Client: The target is a bacterial Mor transcription activator domain-containing protein.

Its sequence: MTIDELETAMGEAALVTLLRYFGGRRLYVPRNMHADHHIACVVGTDAALALAELVRGEYVDLPTLARYDRMDKRNRIVGLRKKGKSLDMIAWECGCSRRYVMQVCKESREEIDREIPGPKFRQMDLPIFAGAR

The starting minibinder, 81 residues long: SVLEEFLAGLAELAQIAKEYADNEEVKNGAIALLLMFTEKLKAAGGNPRAIREALREQKRHLRNLRKMARKYEPEKARANQ

Folding the sequences together gives this model.
Amino acid sequence: MTIDELETAMGEAALVTLLRYFGGRRLYVPRNMHADHHIACVVGTDAALALAELVRGEYVDLPTLARYDRMDKRNRIVGLRKKGKSLDMIAWECGCSRRYVMQVCKESREEIDREIPGPKFRQMDLPIFAGAR
Amino acid sequence: SVLEEFLAGLAELAQIAKEYADNEEVKNGAIALLLMFTEKLKAAGGNPRAIREALREQKRHLRNLRKMARKYEPEKARANQ
């Protein structure tokens, strides 16, 4: 179970809400989700049903919201670079140093050159957590 | 009075999180609900109708959380009645 799969199933807004209230914790997701469950109370019934359909009665370890935001920033930097934005413009748009943008882009080129299908974000021993790269 | 009932519900959620600290499902549910209803109280801005609506929701979820807690530790749940 990857963070991207969760985002696709729930939508970004619901995933952020999930991480705001349950992030950095081990969360049990019941197979039979319903509107009265505390997950559904927090993220909304539709998002909770989508989560339960994906996870189906197991525990997930959720990243902290801060860790998720850092991973999302890296993906945004790479995306803007692929669109041809300069390092200076990317730094400005993402609120970080030009040097950090340069470092992220260098790391992205190496991944592409190694022909790895998708990011180096690994699933942990549990469905959602990935180790640091 | 509706505010007093709401605050009592927040205190109960906090007590459940403390008392069931060794049960991640109950603890995490109580903490998440406590945070969410604290934010709903702030958003209500003193509006009695908004607080009353949120209180009905809070009472419903408190009942469901206590039901789940009783499933795991019936003696502990009864002591908190």

What does the site look like?

Consultant: The target's helices supply Arg20, Tyr21, Phe22, His38, Cys41 and Val42, its strands Arg25, Arg26 and Tyr28, and a loop His34 through His37. The binder meets them with helices 2 and 3. All structures and binding effects here are computed, not measured.

Client: With the start as our template, meaning the best design so far, how does G29N/I31L fare?

Consultant: It is a poorer predicted binder. In helix 2, Gly29 grazes the target's His38 and Ile31 rests against its Arg25. The candidate has no reliable placement, so its contacts are unknown. Asparagine may crowd a spot where glycine needs no side-chain room.

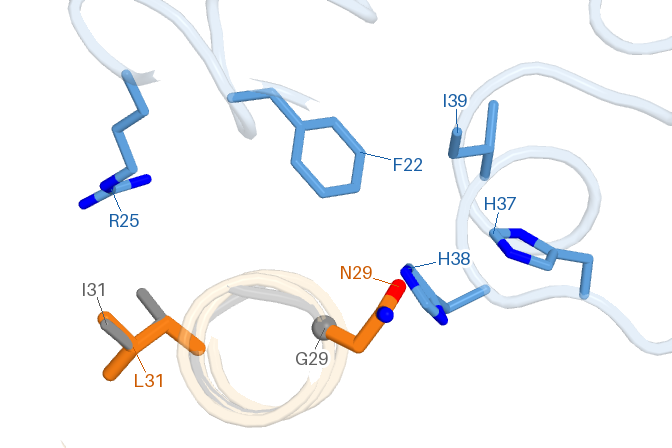
G29N/I31L overlaid on the template's pose near target Arg25 and His38, with old side chains gray, new ones orange and target residues blue. Only one of the repeated predictions is pictured each time, with dashes for its possible hydrogen bonds; some don't hold up in repeat predictions, and the text doesn't count them.

Client: What about L35F/E39K?

Consultant: It scores below the template. The binder's Leu35 and Glu39 both lie against target Tyr21, and Glu39 hydrogen-bonds to it. The new arrangement is uncertain; either a bulky ring or a positive charge near target Arg20 could be unwelcome.

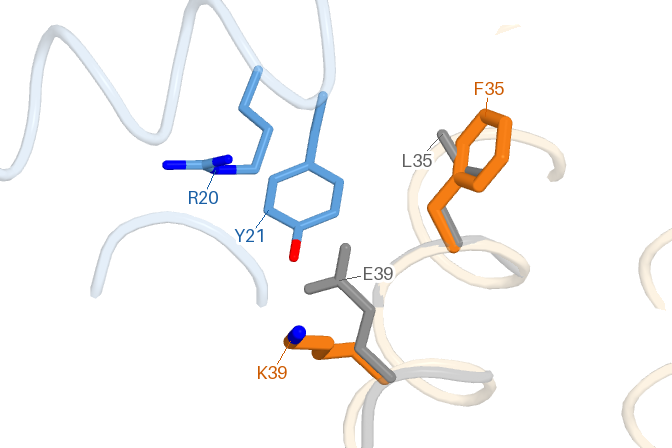
L35F/E39K overlaid on the template's pose beside target Arg20 and Tyr21.

Client: And L35M alone?

Consultant: Predicted binding is about unchanged. Methionine, similarly hydrophobic, covers target Tyr21 as leucine does. Hydrogen bonds appear from binder Asn28 to target Arg25 and from binder His61 to the target's Asp36 backbone, without evident benefit. The template stays.

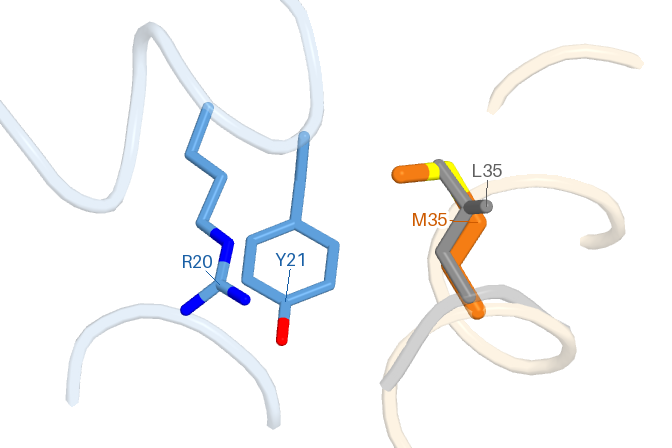
L35M beside target Arg20 and Tyr21.

Client: What does E24H/I31S do?

Consultant: It comes out about level in the prediction. Binder position 24 trades a glancing contact with target Arg26 for one with Tyr59, while the smaller Ser31 only brushes target Arg25. Isoleucine's packing there seems dispensable, but neither replacement is kept.

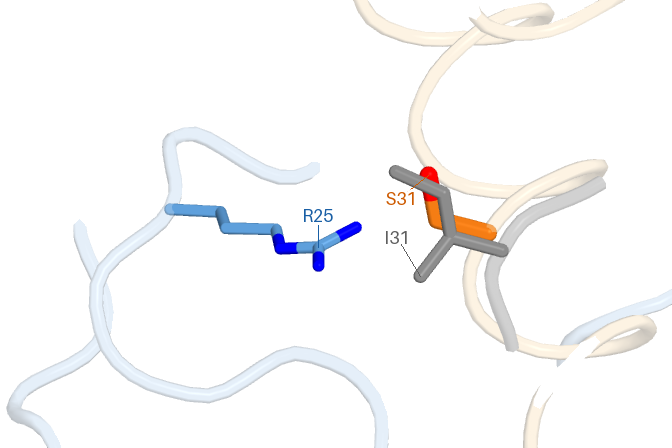
I31S beside target Arg25.

Client: How about A32I/M36H?

Consultant: The pair is predicted to weaken binding. Binder Ala32 nestles against target Tyr21 and Phe22, and Met36 against target Tyr21, Cys41 and Val42. No dependable pose emerges. Branched isoleucine may be too large, or histidine too polar for this largely hydrophobic patch.

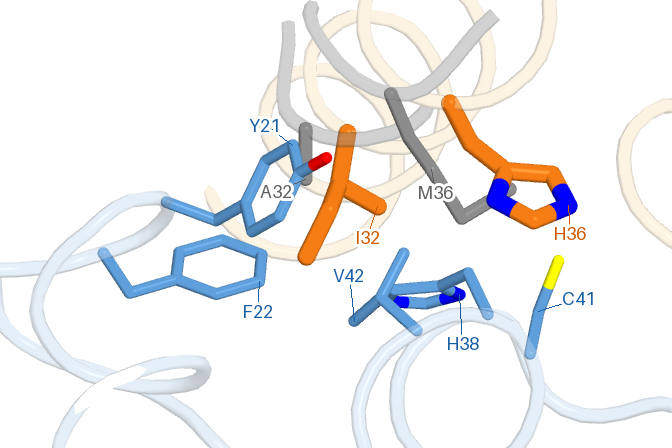
A32I/M36H among target Tyr21, Phe22, Cys41 and Val42.

Client: And G29L/E39M?

Consultant: It comes out behind in the prediction, with its placement unresolved. Leucine adds bulk near target His38, and methionine removes the carboxylate that hydrogen-bonds to target Tyr21. Either could be responsible.

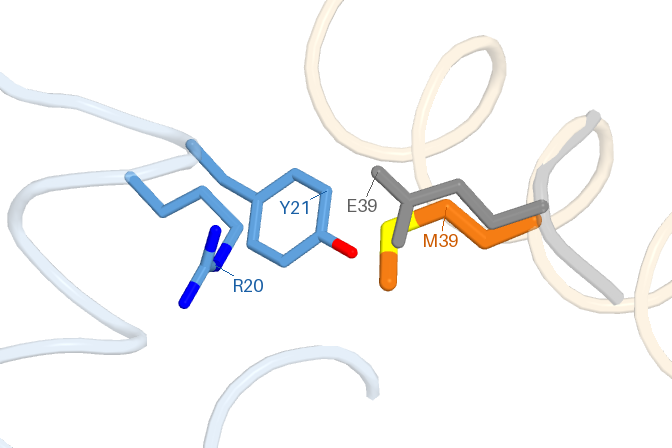
E39M overlaid on the template's pose near target Arg20 and Tyr21.

Client: What happens with M36F?

Consultant: It is a far better predicted binder and becomes the template. Phe36 touches the same target residues as methionine: Tyr21, Cys41 and Val42. A rigid, nonpolar ring probably fills this patch more fully than a flexible chain, without histidine's polarity. In helix 3, Arg60 also gains packing against target Asp36, and His61 a hydrogen bond to that residue's backbone.

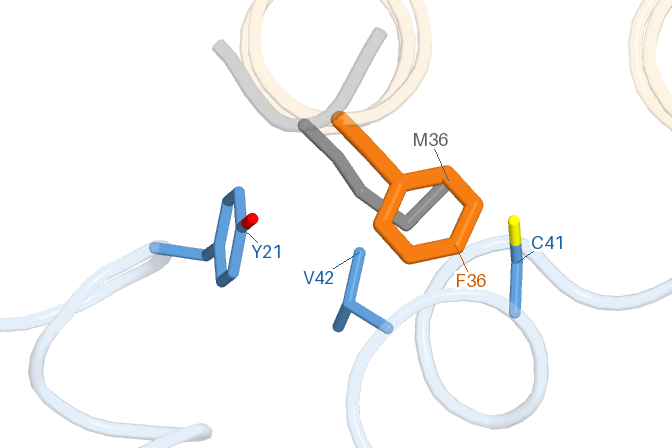
M36F against target Tyr21, Cys41 and Val42.

Client: From there, what of A32G/H61F?

Consultant: It scores far below the new template and cannot be placed with confidence. Glycine removes the methyl facing target Tyr21 and Phe22 and can loosen a helix. Binder His61 lies against target Asp36 and Cys41, and phenylalanine's side chain cannot reproduce its hydrogen bond.

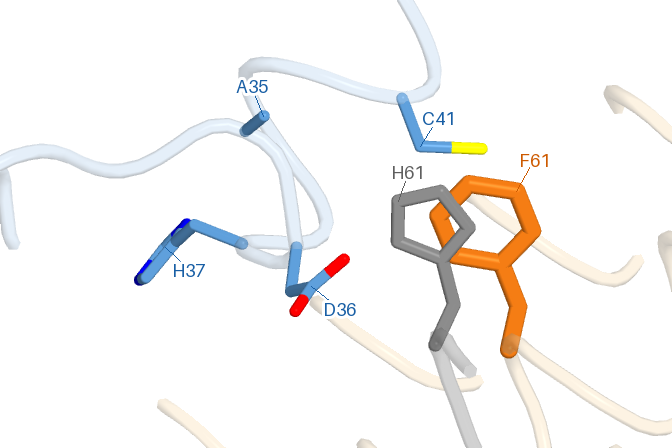
H61F near target Asp36 and Cys41.

Client: How does E25M/N28M compare?

Consultant: It is expected to be a much weaker binder. In helix 2, Met25 keeps glutamate's contact with target Tyr28, while Met28 extends asparagine's packing from target Arg25 to Phe22 and Leu27 too. Binder Glu24 gains a salt bridge to target Arg25, and Arg60 stops packing against target Asp36. These contacts don't explain so large a drop.

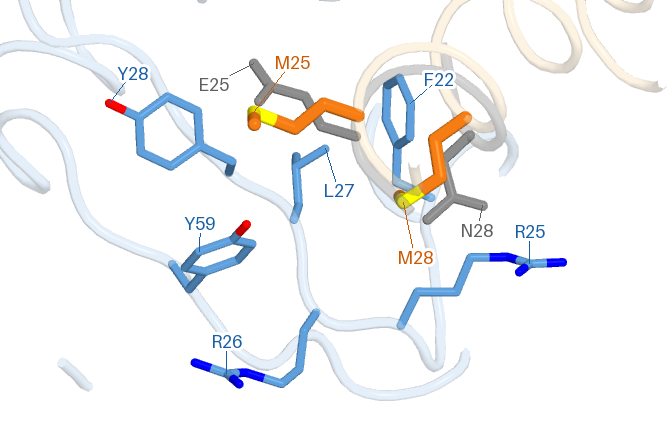
E25M/N28M near target Phe22, Arg25, Leu27 and Tyr28.

Client: And R63K/A77K?

Consultant: It scores about even, so the template stands. Neither helix 3 position touches the target consistently, before or after replacement.

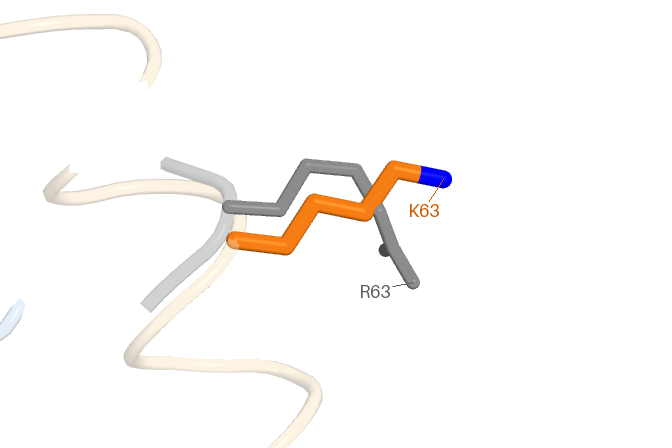
R63K, with no target residue close enough to draw.

Client: What about E24W/E25V?

Consultant: This is a far poorer predicted binder. The template's Glu24 skims target Arg26, and its Glu25 leans on target Tyr28. The candidate's pose is unclear. Removing negative charges near the target's arginines may hurt, as may tryptophan's bulk or valine's low helix preference.

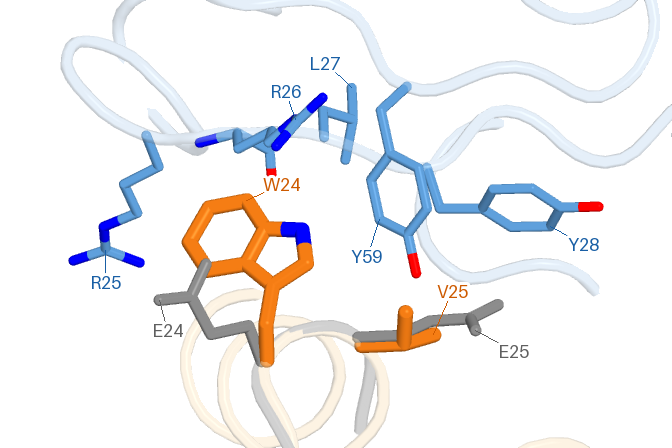
E24W/E25V overlaid on the template's pose near target Arg26 and Tyr28.

Client: How does A32G/N64G do?

Consultant: It falls far behind in the prediction. Binder Gly32 only grazes target Tyr21, Phe22 and Val42, where alanine packs against both aromatics. Gly64 loses asparagine's packing and backbone hydrogen bond with target Asp36. New contacts from binder Glu24 and Asn28 to target Arg26, and Glu39 to target Tyr21, don't compensate. Both glycines may also destabilize their helices.

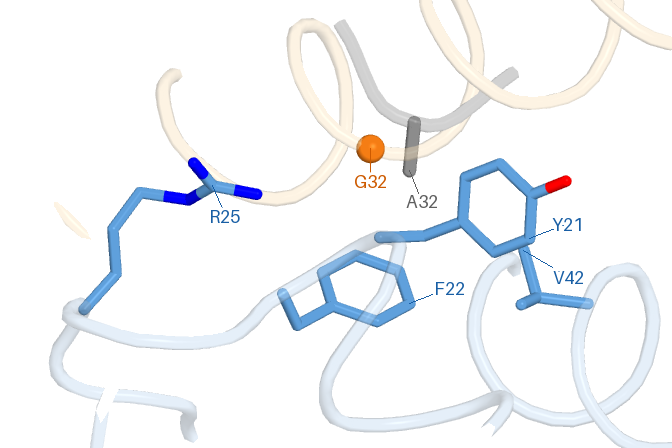
A32G near target Tyr21, Phe22 and Val42.

Client: And E25I/R60S?

Consultant: It is predicted to weaken binding greatly, and yields no trustworthy pose. Isoleucine puts a branched side chain where glutamate meets target Tyr28, and serine cannot form arginine's salt bridge with target Asp36. Their effects can't be separated.

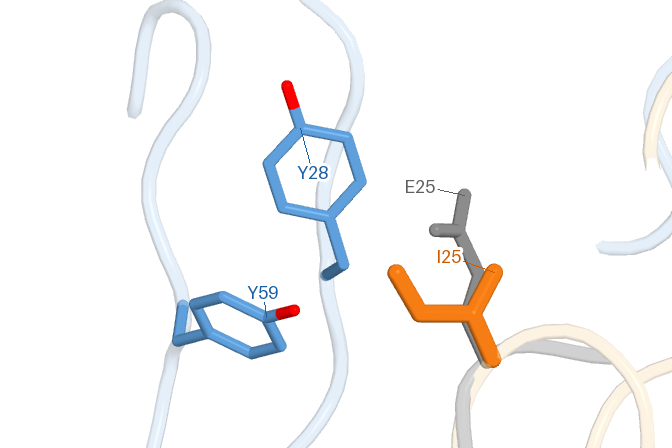
E25I overlaid on the template's pose near target Tyr28 and Tyr59.

Client: What does G29H/R60Q give?

Consultant: A much poorer predicted binder, whose contacts can't be assigned. Neutral glutamine gives up the charge pairing with target Asp36, and histidine adds a ring near target His38. Asparagine, leucine and histidine at binder position 29 all accompany losses, suggesting little room, though each comes with another replacement.

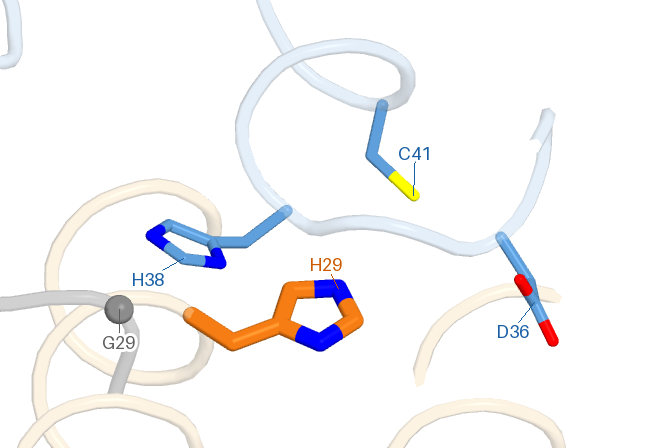
G29H near target Asp36, His38 and Cys41.

Client: How about H61L by itself?

Consultant: It scores below the template. Leucine still meets target Cys41 but loses histidine's packing and backbone hydrogen bond with target Asp36. Binder Phe37 also leaves target Cys41, although Glu39 gains a salt bridge to target Arg20. The loop appears to prefer a polar partner here, which fits the phenylalanine candidate too.

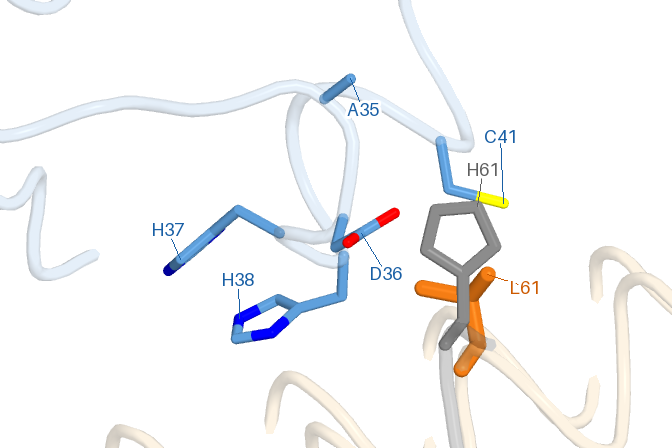
H61L near target Asp36 and Cys41.

Client: And F6Y/A11E?

Consultant: Expected binding is much the same, and neither replacement is carried forward. Both sit in helix 1, without lasting target contact in either form.

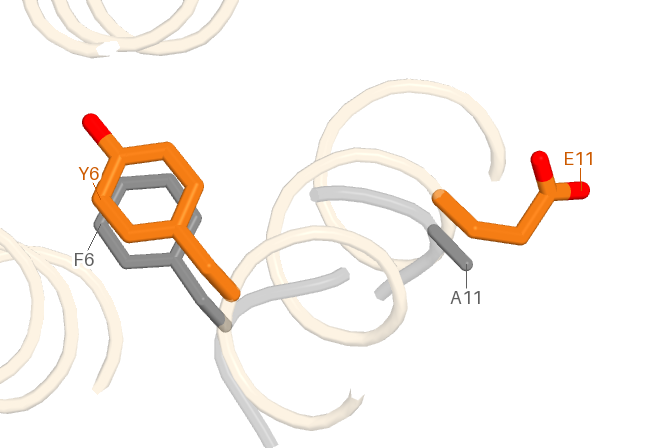
F6Y/A11E, with no target residue close enough to draw.

Client: What happens with L35M/N64S?

Consultant: It comes out ahead in the prediction and becomes the template. Binder Met35 retains the contact with target Tyr21. Ser64, like asparagine, sits against target Asp36 and hydrogen-bonds to its backbone, so the contacts don't explain the gain. The shorter serine may fit the loop better, but L35M's neutral result comes from a different template, so neither earns sole credit.

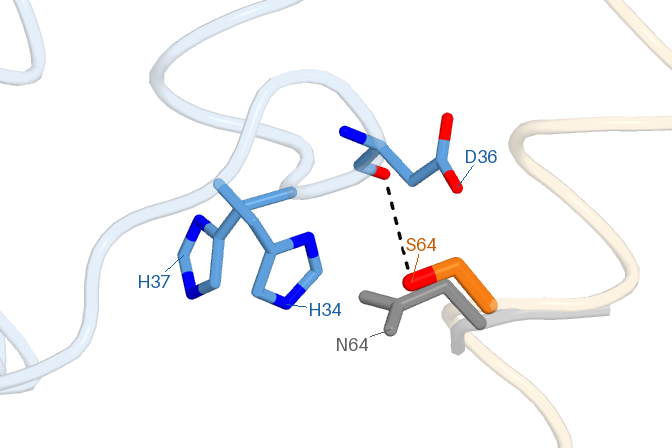
N64S beside target His34, Asp36 and His37.

Client: How does E39D/E57K fare?

Consultant: It is predicted to strengthen binding, and both replacements are kept. In this template, Glu39 has no stable target contact; the shorter Asp39 forms a salt bridge with target Arg20, and touches and hydrogen-bonds to Tyr21. In helix 3, Glu57 merely brushes target Cys41, whereas Lys57 lies against it and hydrogen-bonds to its backbone. Binder Asn28 loses a hydrogen bond to target Arg25. A better-placed carboxylate, a long hydrogen-bond donor, or both may account for the gain.

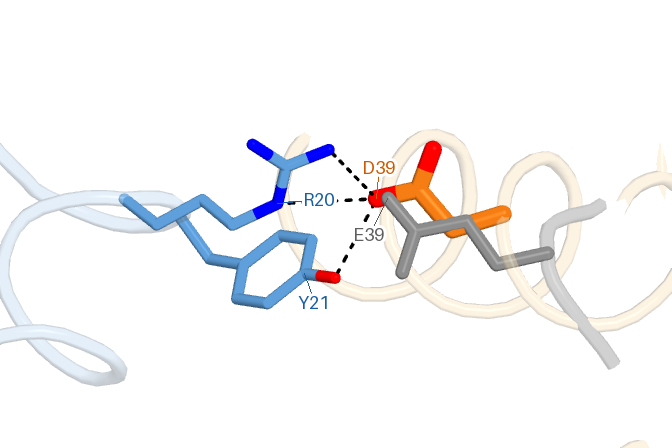
E39D beside target Arg20 and Tyr21.

Client: Which candidate is best overall?

Consultant: That one, carrying L35M/M36F/E39D/E57K/N64S. It is a far better predicted binder than the start, with a confidently modelled interface.

Its sequence: SVLEEFLAGLAELAQIAKEYADNEEVKNGAIALLMFFTDKLKAAGGNPRAIREALRKQKRHLRSLRKMARKYEPEKARANQ

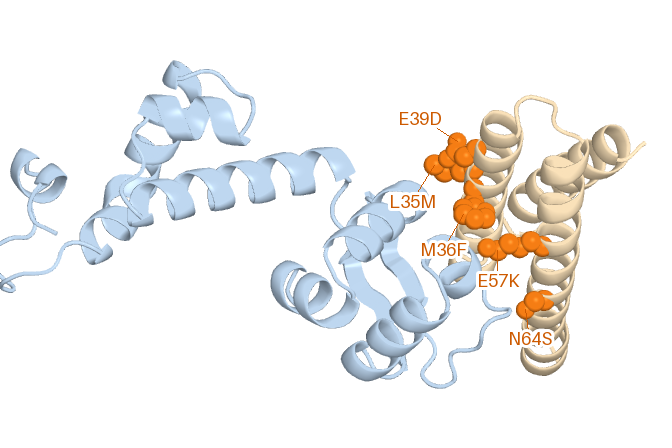
The whole final complex, with the target pale blue, the binder pale orange and side chains that differ from the start as orange spheres.

Client: So what does this target want from a binder?

Consultant: On helix 2, the predictions favor hydrophobic cover for target Tyr21, Phe22, Cys41 and Val42. Phenylalanine at 36 has the clearest support, surrounded by a small Ala32 and by Leu33, Met35 and Phe37. At the edges, binder Asp39 pairs with target Arg20, while Glu25 and Asn28 meet the target's strand.

On helix 3, they favor polar partners: Arg60 for the charge of target Asp36, His61 and Ser64 for its backbone, and Lys57 for the backbone of target Cys41.

They disfavor a nonpolar residue at binder position 61. Less certainly, because the replacements come in pairs, they argue against bulk at 29, glycine or isoleucine at 32, glycine at 64, hydrophobic residues at 25 and 28, and losing the negative charge at 39 or the positive charge at 60.